The starting design is a nanobody modelled against 4-amino-4-deoxychorismate lyase from Bacteroidota, with all of its CDRs touching the enzyme. Every structure and binding outcome here comes from computation, and nothing is measured.

Target: MCRLFESIYVRDGQFRNLPLHQARITRSAQALFKQPLGWTLDSILIQANIPKNGLYKVRLVYDQVQAQVEFIPYQVKAVTTLKLVEADFDYAHKYENREALNKVFNSREGCDDVIIVQNGFVTDASYANLIFKKNNEWFTPDVCLLEGTMRTHLLKEQKISEAIIRVNNLHQYESCKLINALVGMDGPEIPIAAIS

Starting nanobody: QVQLQESGGGLVQAGGSLRLSCAASGSISGAFSVGWYRQAPGKQRELVAAILRGGSTYYANSVKGRFTISRDNAANTVYLQMNSLKPEDTAVYYCNVKLLSGDDYLDNYWGQGTQVTVSS

Co-folded model of the target and the binder:
């Protein structure tokens, strides 16, 4: 049975982007289970013991039948070096089984994370989408392995725009950042010259 | 394959200047980046300065305003002018050239390094 997960930001009892997480759950259930779920994210969380203070990651693990939640204290990890890694696999859903992504991550050769390249196109890091800075604007690859909730949010807010980003045009940007539900845009800015 | 040879290192008093050179065995005009890293004893190698394809430059905050990177494409040479040197700048300096490899990779080429020692 295929199991999926969500990683959701909660700080001092306040969640971020729950409707976007619910939308991703709904899309994955429709695509993979061919049926709607009998629960909503709100219905699961209203019954949970939500930590009142501090920063936590909500880990939701679910399948066709059930959902389980866990609150894990979260500390932001600094990622300042990135390795370009070519990899050809499908990761359109947030599978609990991350064997393929872990294999790519393990190819980082001493860097903190990877930039996954498919047919010359820049896509994602192993645990995040990417944004690239040019002329005081932020751009995200128009192809991604996973449609992240923060990526979706920032596009809707017009804080980032899609662009065709290839290895051979990376030099046109000055820096990049990893974005995901937990970090948002608050991670370190990585100079393009530091990509390996 | 590109071979890189650094020169210009040495011993200098604080406040002094040095100019590093990196001669490449082949053309660097199309390189994704050319640049300089440094590594002090017991520390990780860090990017100091670089020129990207298209001409934009990067400088680490610790050297901004004191170091200037330049290149001479006809001579296949990269330079690092280091002014107002501090004891903290003491390190082995490595030339780095990154070339596009097909559509998917950067090939990194490194020199053997040149020692810069800044005495107080």

Numbering runs sequentially along each chain, without an antibody scheme. The binder's Phe32 in CDR1 and Leu52 in CDR2 share a helical patch around the target's His171 and Ile192. Beside them, binder residues Arg53, Tyr58 and framework Leu47 rest on His171, Pro191 and Ala193/Ala194, respectively.

In CDR3, Lys98 hydrogen-bonds to the target's backbone at Ala193 and Ile195, Leu100 lies against Val167 and Asn168, and Asp103 forms a salt bridge with Arg166. The binder's Asp104 and Tyr105 meet the target's Glu86, while Leu106 covers Leu84 and Ser196. Each variant is compared with its parent, the best design so far, and all mutations are in the binder.

The predicted effect of Y105F/L106G on binding is strongly negative. Tyr105 loses only a hydroxyl near the target's Glu86, but Leu106 loses the entire side chain that covers Leu84 and Ser196. No reliable pose emerges. Lost packing and a floppier CDR3 are plausible causes, although the mutations cannot be judged separately.

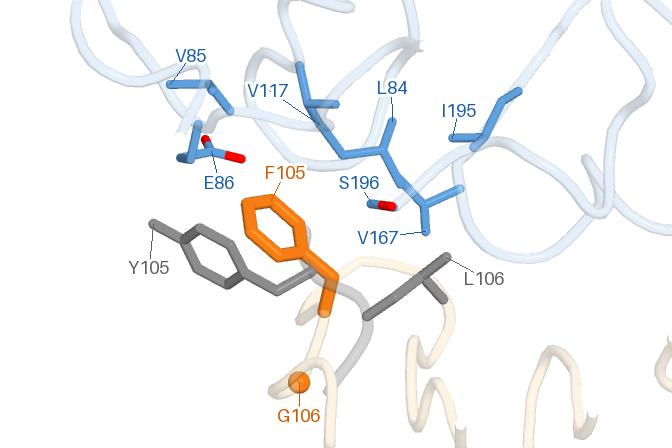
Y105F/L106G near the target's Leu84, Glu86 and Ser196, with old side chains gray, new ones orange and target residues blue. Each close-up shows one of several predicted models, with close polar atoms joined by dashes; only those that persist from model to model count as bonds in the text.

L52I/G54L/S56G/N108Q on the target: a probable wash, by prediction. Ile52 keeps the target's His171 and Ala193 but lets go of Ile192, while Leu54 adds packing against His171. Positions 56 and 108 have little contact to lose, and the binder's Asp104 now sits near the like-charged Glu86. Small gains and losses may cancel, and the parent stays.

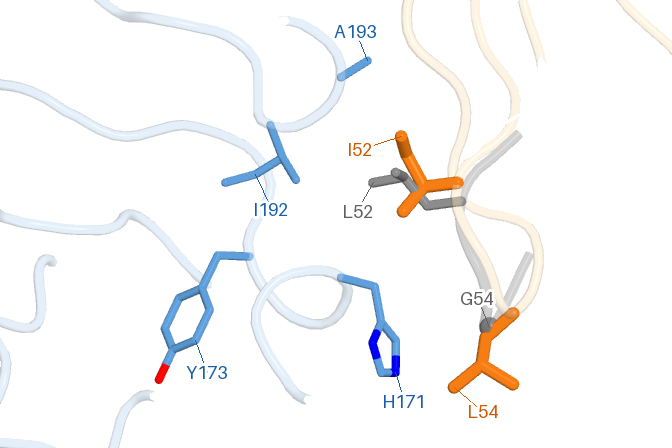
L52I and G54L beside the target's His171, Ile192 and Ala193.

The likely effect of S29A/G30N/F32V/Y105R is that modelled binding gets much weaker. Ser29 and Gly30 have no lasting target contact, whereas Phe32 spans the target's Leu170, His171 and Ile192, which valine may be too short to do. Tyr105 also gives up its ring beside Glu86. With no dependable pose, the cause remains open.

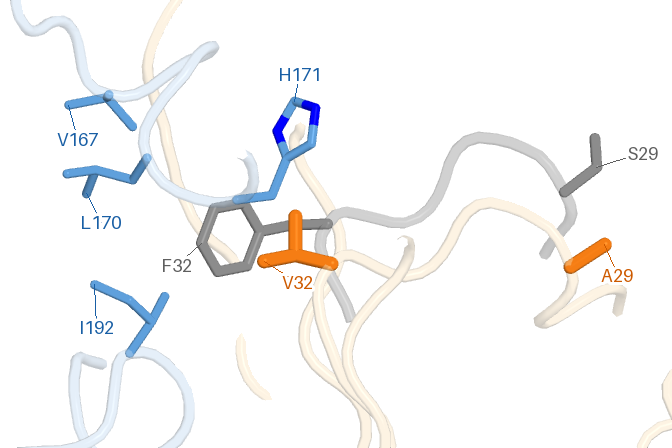
F32V and S29A, with the target's Leu170, His171 and Ile192.

For L52F/L100H/D103N/N108R, the computed effect on binding is sharply negative. The variant puts a bulky ring into Leu52's place against the target's His171 and Ile192, a polar ring against Val167, and a neutral amide opposite Arg166. Any of these could explain why the complex becomes uncertain.

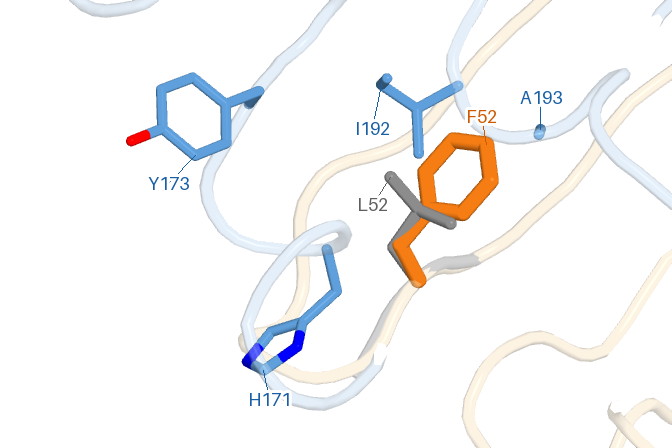
L52F laid onto the parent's pose, near the target's His171, Ile192 and Ala193.

G54T/L100Q is predicted to be a major impairment, with no trustworthy pose. Gly54 has no steady contact, though a branched threonine could strain its turn. Glutamine at 100 places a polar amide where leucine packs against the target's Val167 and Asn168, which probably makes that contact less rewarding to bury.

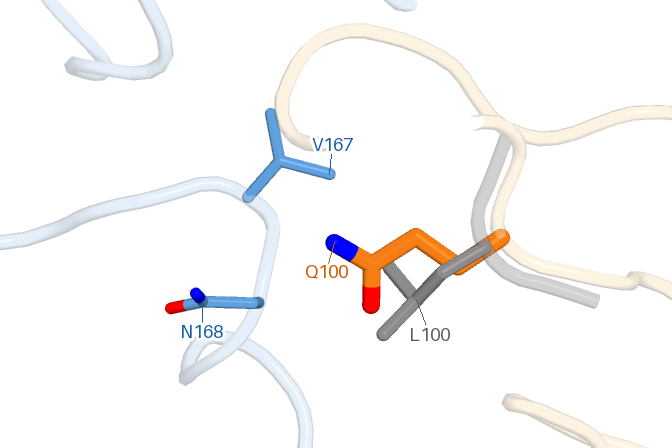
L100Q beside the target's Val167 and Asn168.

With G54S/N108D, binding is expected to get stronger. Where glycine made no steady contact, Ser54 packs against the target's His171 and hydrogen-bonds with it, with backbone atoms taking part on both sides. Asp108 only grazes Ser196, as asparagine did. Elsewhere, the binder's Tyr105 gains a hydrogen bond to the Glu86 backbone and Lys98 loses its bond to Ala193. The contacts point toward serine, small enough to approach the helix closely, but neither mutation is tested alone. Both carry forward in the new parent.

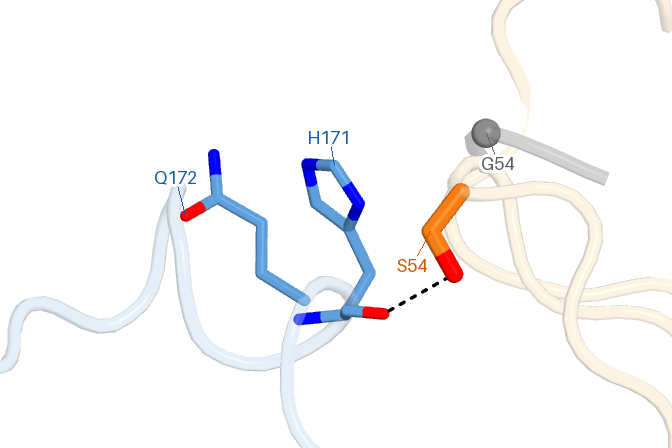
G54S beside the target's His171 and Gln172.

The predicted effect of S29A/R53K/S56R/Y105R on binding is positive. Arg56 reaches where serine could not, hydrogen-bonding to the target's Asn135 and the backbone of Gln172. Lys53 keeps the packing on His171, and Ala29 stays clear of the target. Arg105 gives up tyrosine's contacts along Leu84 to Glu86 and merely brushes Leu84 and Val167. The binder's Asp104 loses its hold on Val117 and Gly120, while the Asp103 salt bridge to Arg166 firms up.

Arginine's reach at 56 is an appealing explanation, though the gain belongs to the whole set, which becomes the parent. Since S29A and Y105R are tolerated here, their earlier failure more likely reflects F32V or G30N.

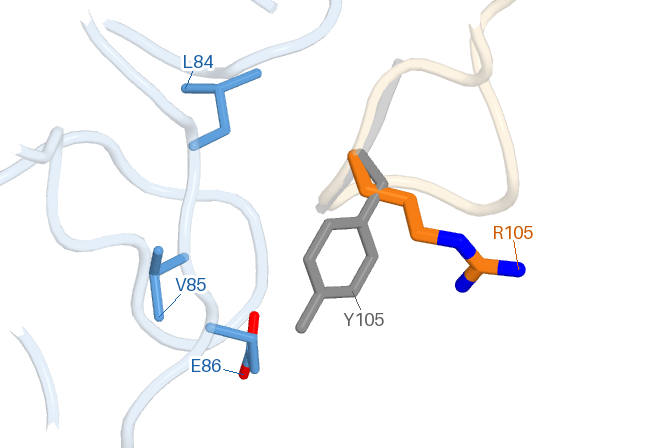
Y105R beside the target's Leu84, Val85 and Glu86.

R105M/D108Q is computed to be a probable wash. Methionine settles against the target's nonpolar Leu84, Val85 and Val117, and Gln108 still only skims Ser196. The binder's Lys98 regains its bonds to the Ala193 and Ile195 backbone, and Asp104 shifts from Glu86 toward Gly120, but Asp103 loses its salt bridge to Arg166. CDR3 seems to trade one set of contacts for another, so the parent is kept.

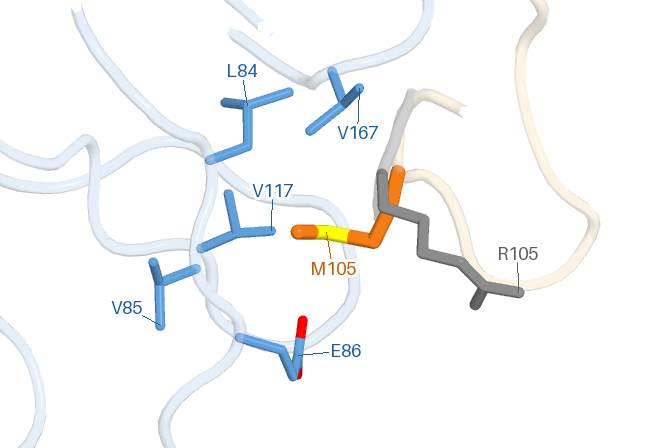
R105M among the target's Leu84, Val85 and Val117.

The likely effect of F32L/R56G/L100K/R105I is that predicted binding gets far weaker. The variant removes the ring on the target's Leu170, His171 and Ile192, deletes the side chain that bonds to Asn135 and Gln172, and brings a charge against Val167. Arg105 has little contact to lose. No convincing pose remains, perhaps because several anchors go at once.

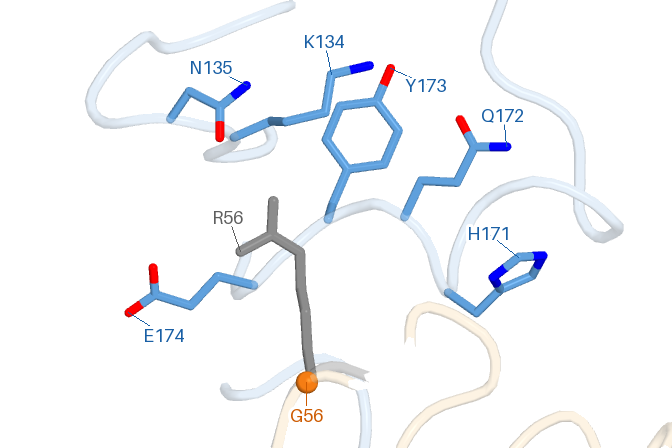
R56G laid onto the parent's pose, near the target's Asn135 and Gln172.

The modelled effect of F32L/L52G/D103S/L106V on binding is heavily negative. Every side chain shrinks: those at 32 and 52 cover less of the target's His171 and Ile192, serine cannot pair charges with Arg166, and valine has less reach toward Leu84. The binder finds no settled position, consistent with an underfilled interface.

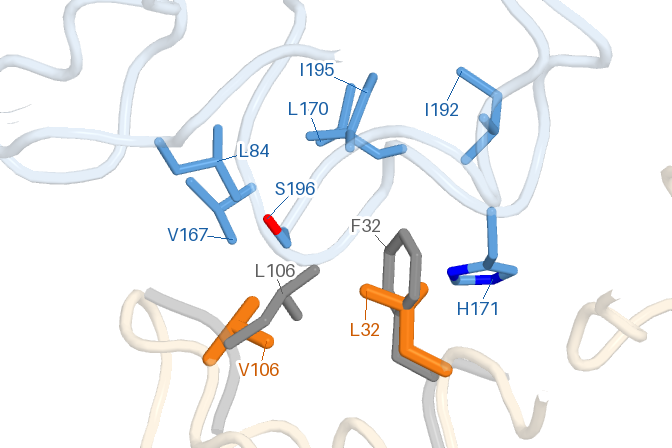
L106V and F32L, with the target's Leu84, Ser196, Leu170, His171 and Ile192.

L52R/R56Q/L100R/R105P on the target: a large predicted impairment. Arginines replace the leucines lying on the target's Ile192 and Val167, where burying a charge should be costly. Glutamine shortens the reach toward Asn135, and proline restricts the CDR3 backbone. The pose is too uncertain to tell these effects apart.

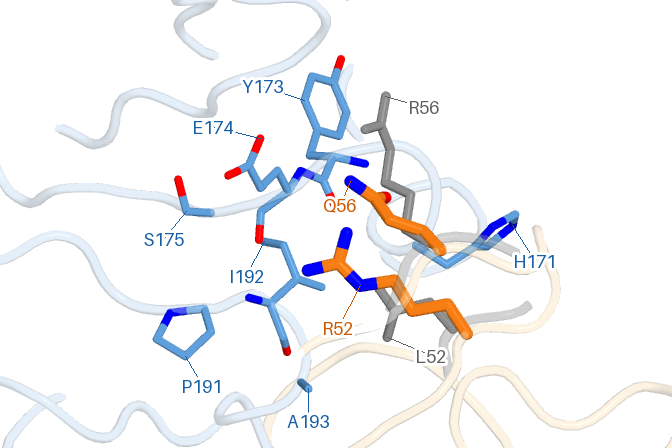
L52R and R56Q laid onto the parent's pose, near the target's His171, Glu174 and Ile192.

With F32H/Y58V/D104E/R105E, binding is expected to get much weaker, and no clear pose forms. Histidine offers the target's Leu170 and Ile192 a more polar ring, and valine removes the aromatic face from Pro191. Asp104 already sits close to the acidic Glu86, so glutamates at 104 and 105 may add repulsion.

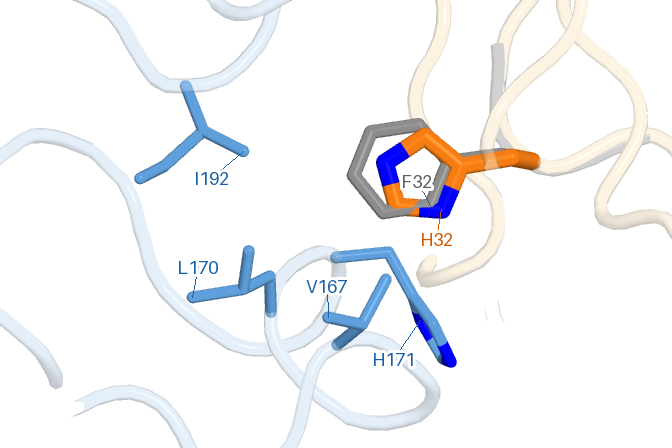
F32H laid onto the parent's pose, near the target's Leu170, His171 and Ile192.

The computed effect of L52E/S54G/R56P/L106D on binding is severely negative. Carboxylates replace leucines against the target's Ile192 and Leu84, while the side chains that bond to His171, Asn135 and Gln172 disappear. The variant has no credible pose. Glycine at 54 works in the starting design, so that reversion alone is unlikely to explain so large a loss.

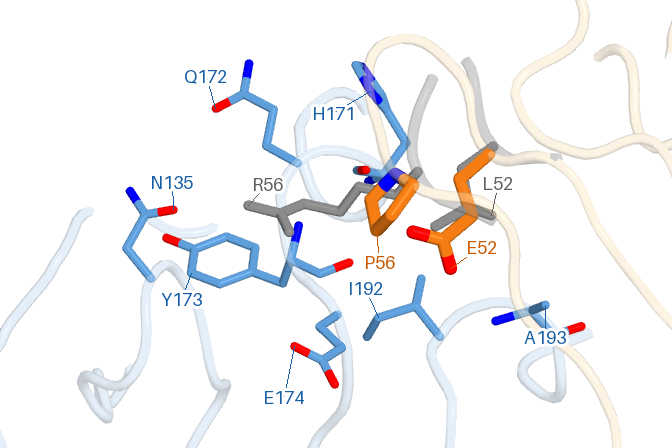
L52E and R56P laid onto the parent's pose, near the target's Asn135, Gln172 and Ile192.

L100R/L106H is predicted to be a serious impairment, again without a reliable pose. Both mutations make CDR3 leucines polar, one against the target's Val167 and Asn168, the other against Leu84 and Ser196. Since the other contacting residues are unchanged, at least one of these leucines appears important.

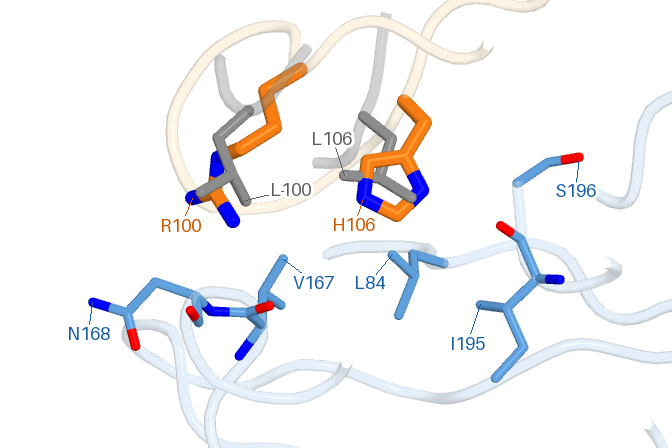
L106H and L100R near the target's Leu84, Ser196, Val167 and Asn168.

The likely effect of L52H/R56V/Y58W/D104N is that modelled binding gets far weaker, although this variant does keep a pose. His52 hydrogen-bonds to the target's backbone at His171 and Tyr173 but stops packing on Ala193. Val56 touches Gln172 and Glu174 without arginine's hydrogen bonds, and Trp58 stays on Pro191. Asn104 replaces the repulsion from Glu86 with a hydrogen bond and also contacts Val117 and Gly120.

Elsewhere, the binder's Tyr37 bonds to the Ala193 backbone, Leu47 shifts from Ala194 toward Pro191, and Asp103 loses Arg166. The contacts do not readily explain a drop this large, a reminder that new hydrogen bonds need not add up to a better design.

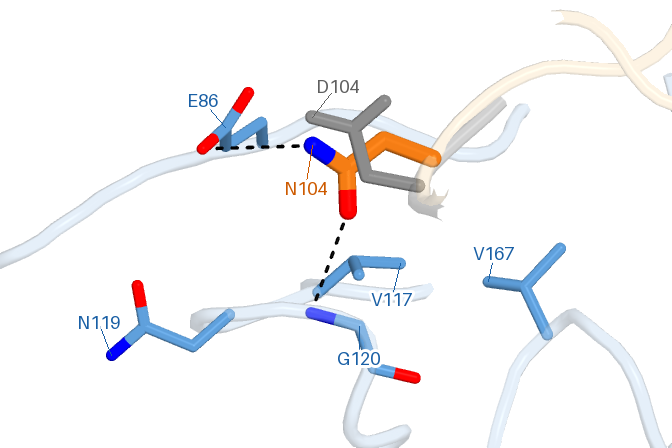
D104N beside the target's Glu86, Val117 and Gly120.

For F32W/Y58F/K98I/D103T, the predicted effect on binding is strongly negative. Tryptophan may crowd the target's Leu170 and His171, and threonine cannot form the salt bridge with Arg166. Position 58 keeps a ring for Pro191, while isoleucine removes an amine that only lightly touches the target's C-terminal end in the parent. Without a secure pose, none can be singled out.

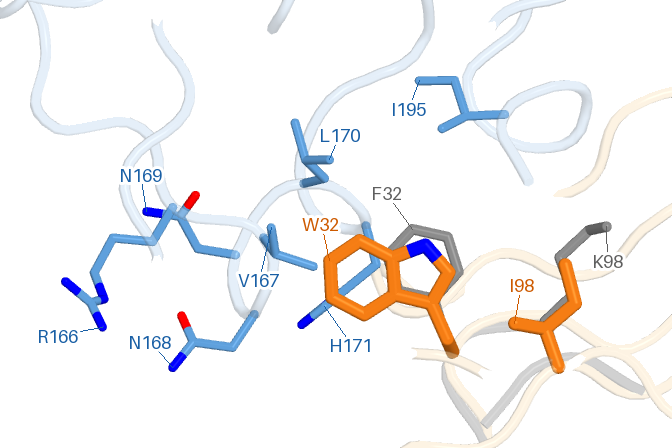
F32W and K98I laid onto the parent's pose, near the target's Leu170, His171 and Ile195.

L52Y/S54W on the target: a probable and large impairment in the prediction. Big aromatics replace a leucine and a serine that both lie against the target's His171. No well-defined pose results, suggesting that they overfill this space or disrupt the serine's hydrogen bonding.

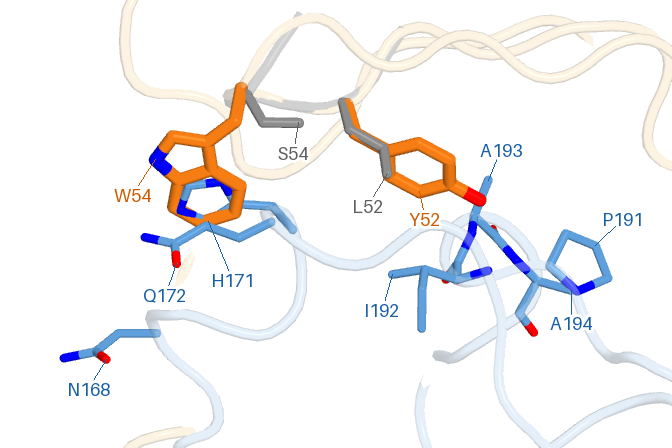
S54W and L52Y laid onto the parent's pose, near the target's His171, Gln172 and Ile192.

With L52Y/S54H/K98Y/D103T, binding is expected to get much weaker. Rings again take the places of Leu52 and Ser54 beside the target's His171, another replaces the lightly engaged Lys98, and the charge facing Arg166 is removed. The pose is unresolved. L52Y is shared with the previous variant, which makes it a suspect without isolating it.

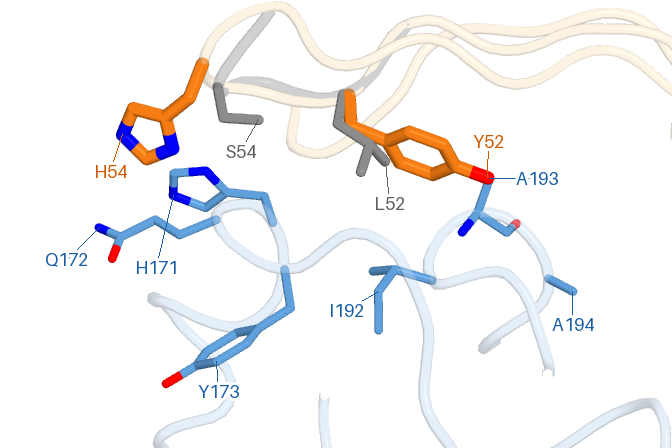
L52Y and S54H laid onto the parent's pose, near the target's His171, Ile192 and Ala193.

The best design overall is the starting nanobody with S29A/R53K/G54S/S56R/Y105R/N108D. It has a confidently modelled interface and is predicted to bind far better than the start.

Final nanobody: QVQLQESGGGLVQAGGSLRLSCAASGSIAGAFSVGWYRQAPGKQRELVAAILKSGRTYYANSVKGRFTISRDNAANTVYLQMNSLKPEDTAVYYCNVKLLSGDDRLDDYWGQGTQVTVSS

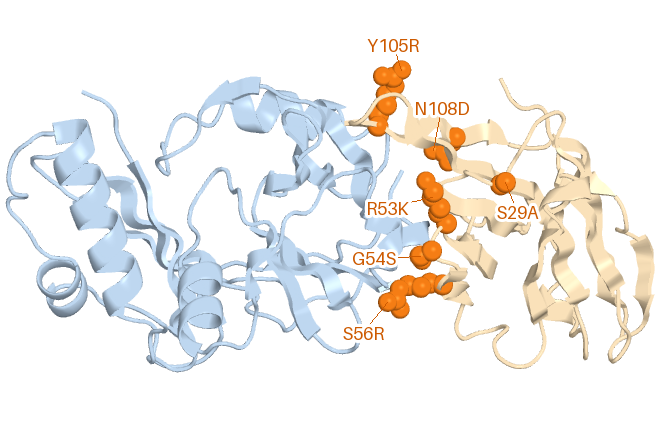
The whole final complex, with the target pale blue, the binder pale orange and side chains that differ from the start as orange spheres.

The predictions favor a closely fitted nonpolar core on the target's Leu170, His171, Ile192 and Ala193. That means phenylalanine at binder position 32 and a medium aliphatic residue at 52, either leucine or possibly isoleucine. Leu47 and Tyr58 extend this surface over Ala194 and Pro191, and CDR3 needs its leucines at 100 and 106 to cover Val167 and Leu84.

Around that core, the favored residues are a small hydrogen-bonding serine at 54 for the target's His171, a long arginine at 56 for Asn135 and Gln172, and aspartate at 103 opposite Arg166. Positions 105 and 108 appear more forgiving. The predictions argue against charged or polar replacements for the core leucines, resizing Phe32, and large rings at 52 and 54. Because every variant combines mutations, these preferences are inferred from patterns across the variants.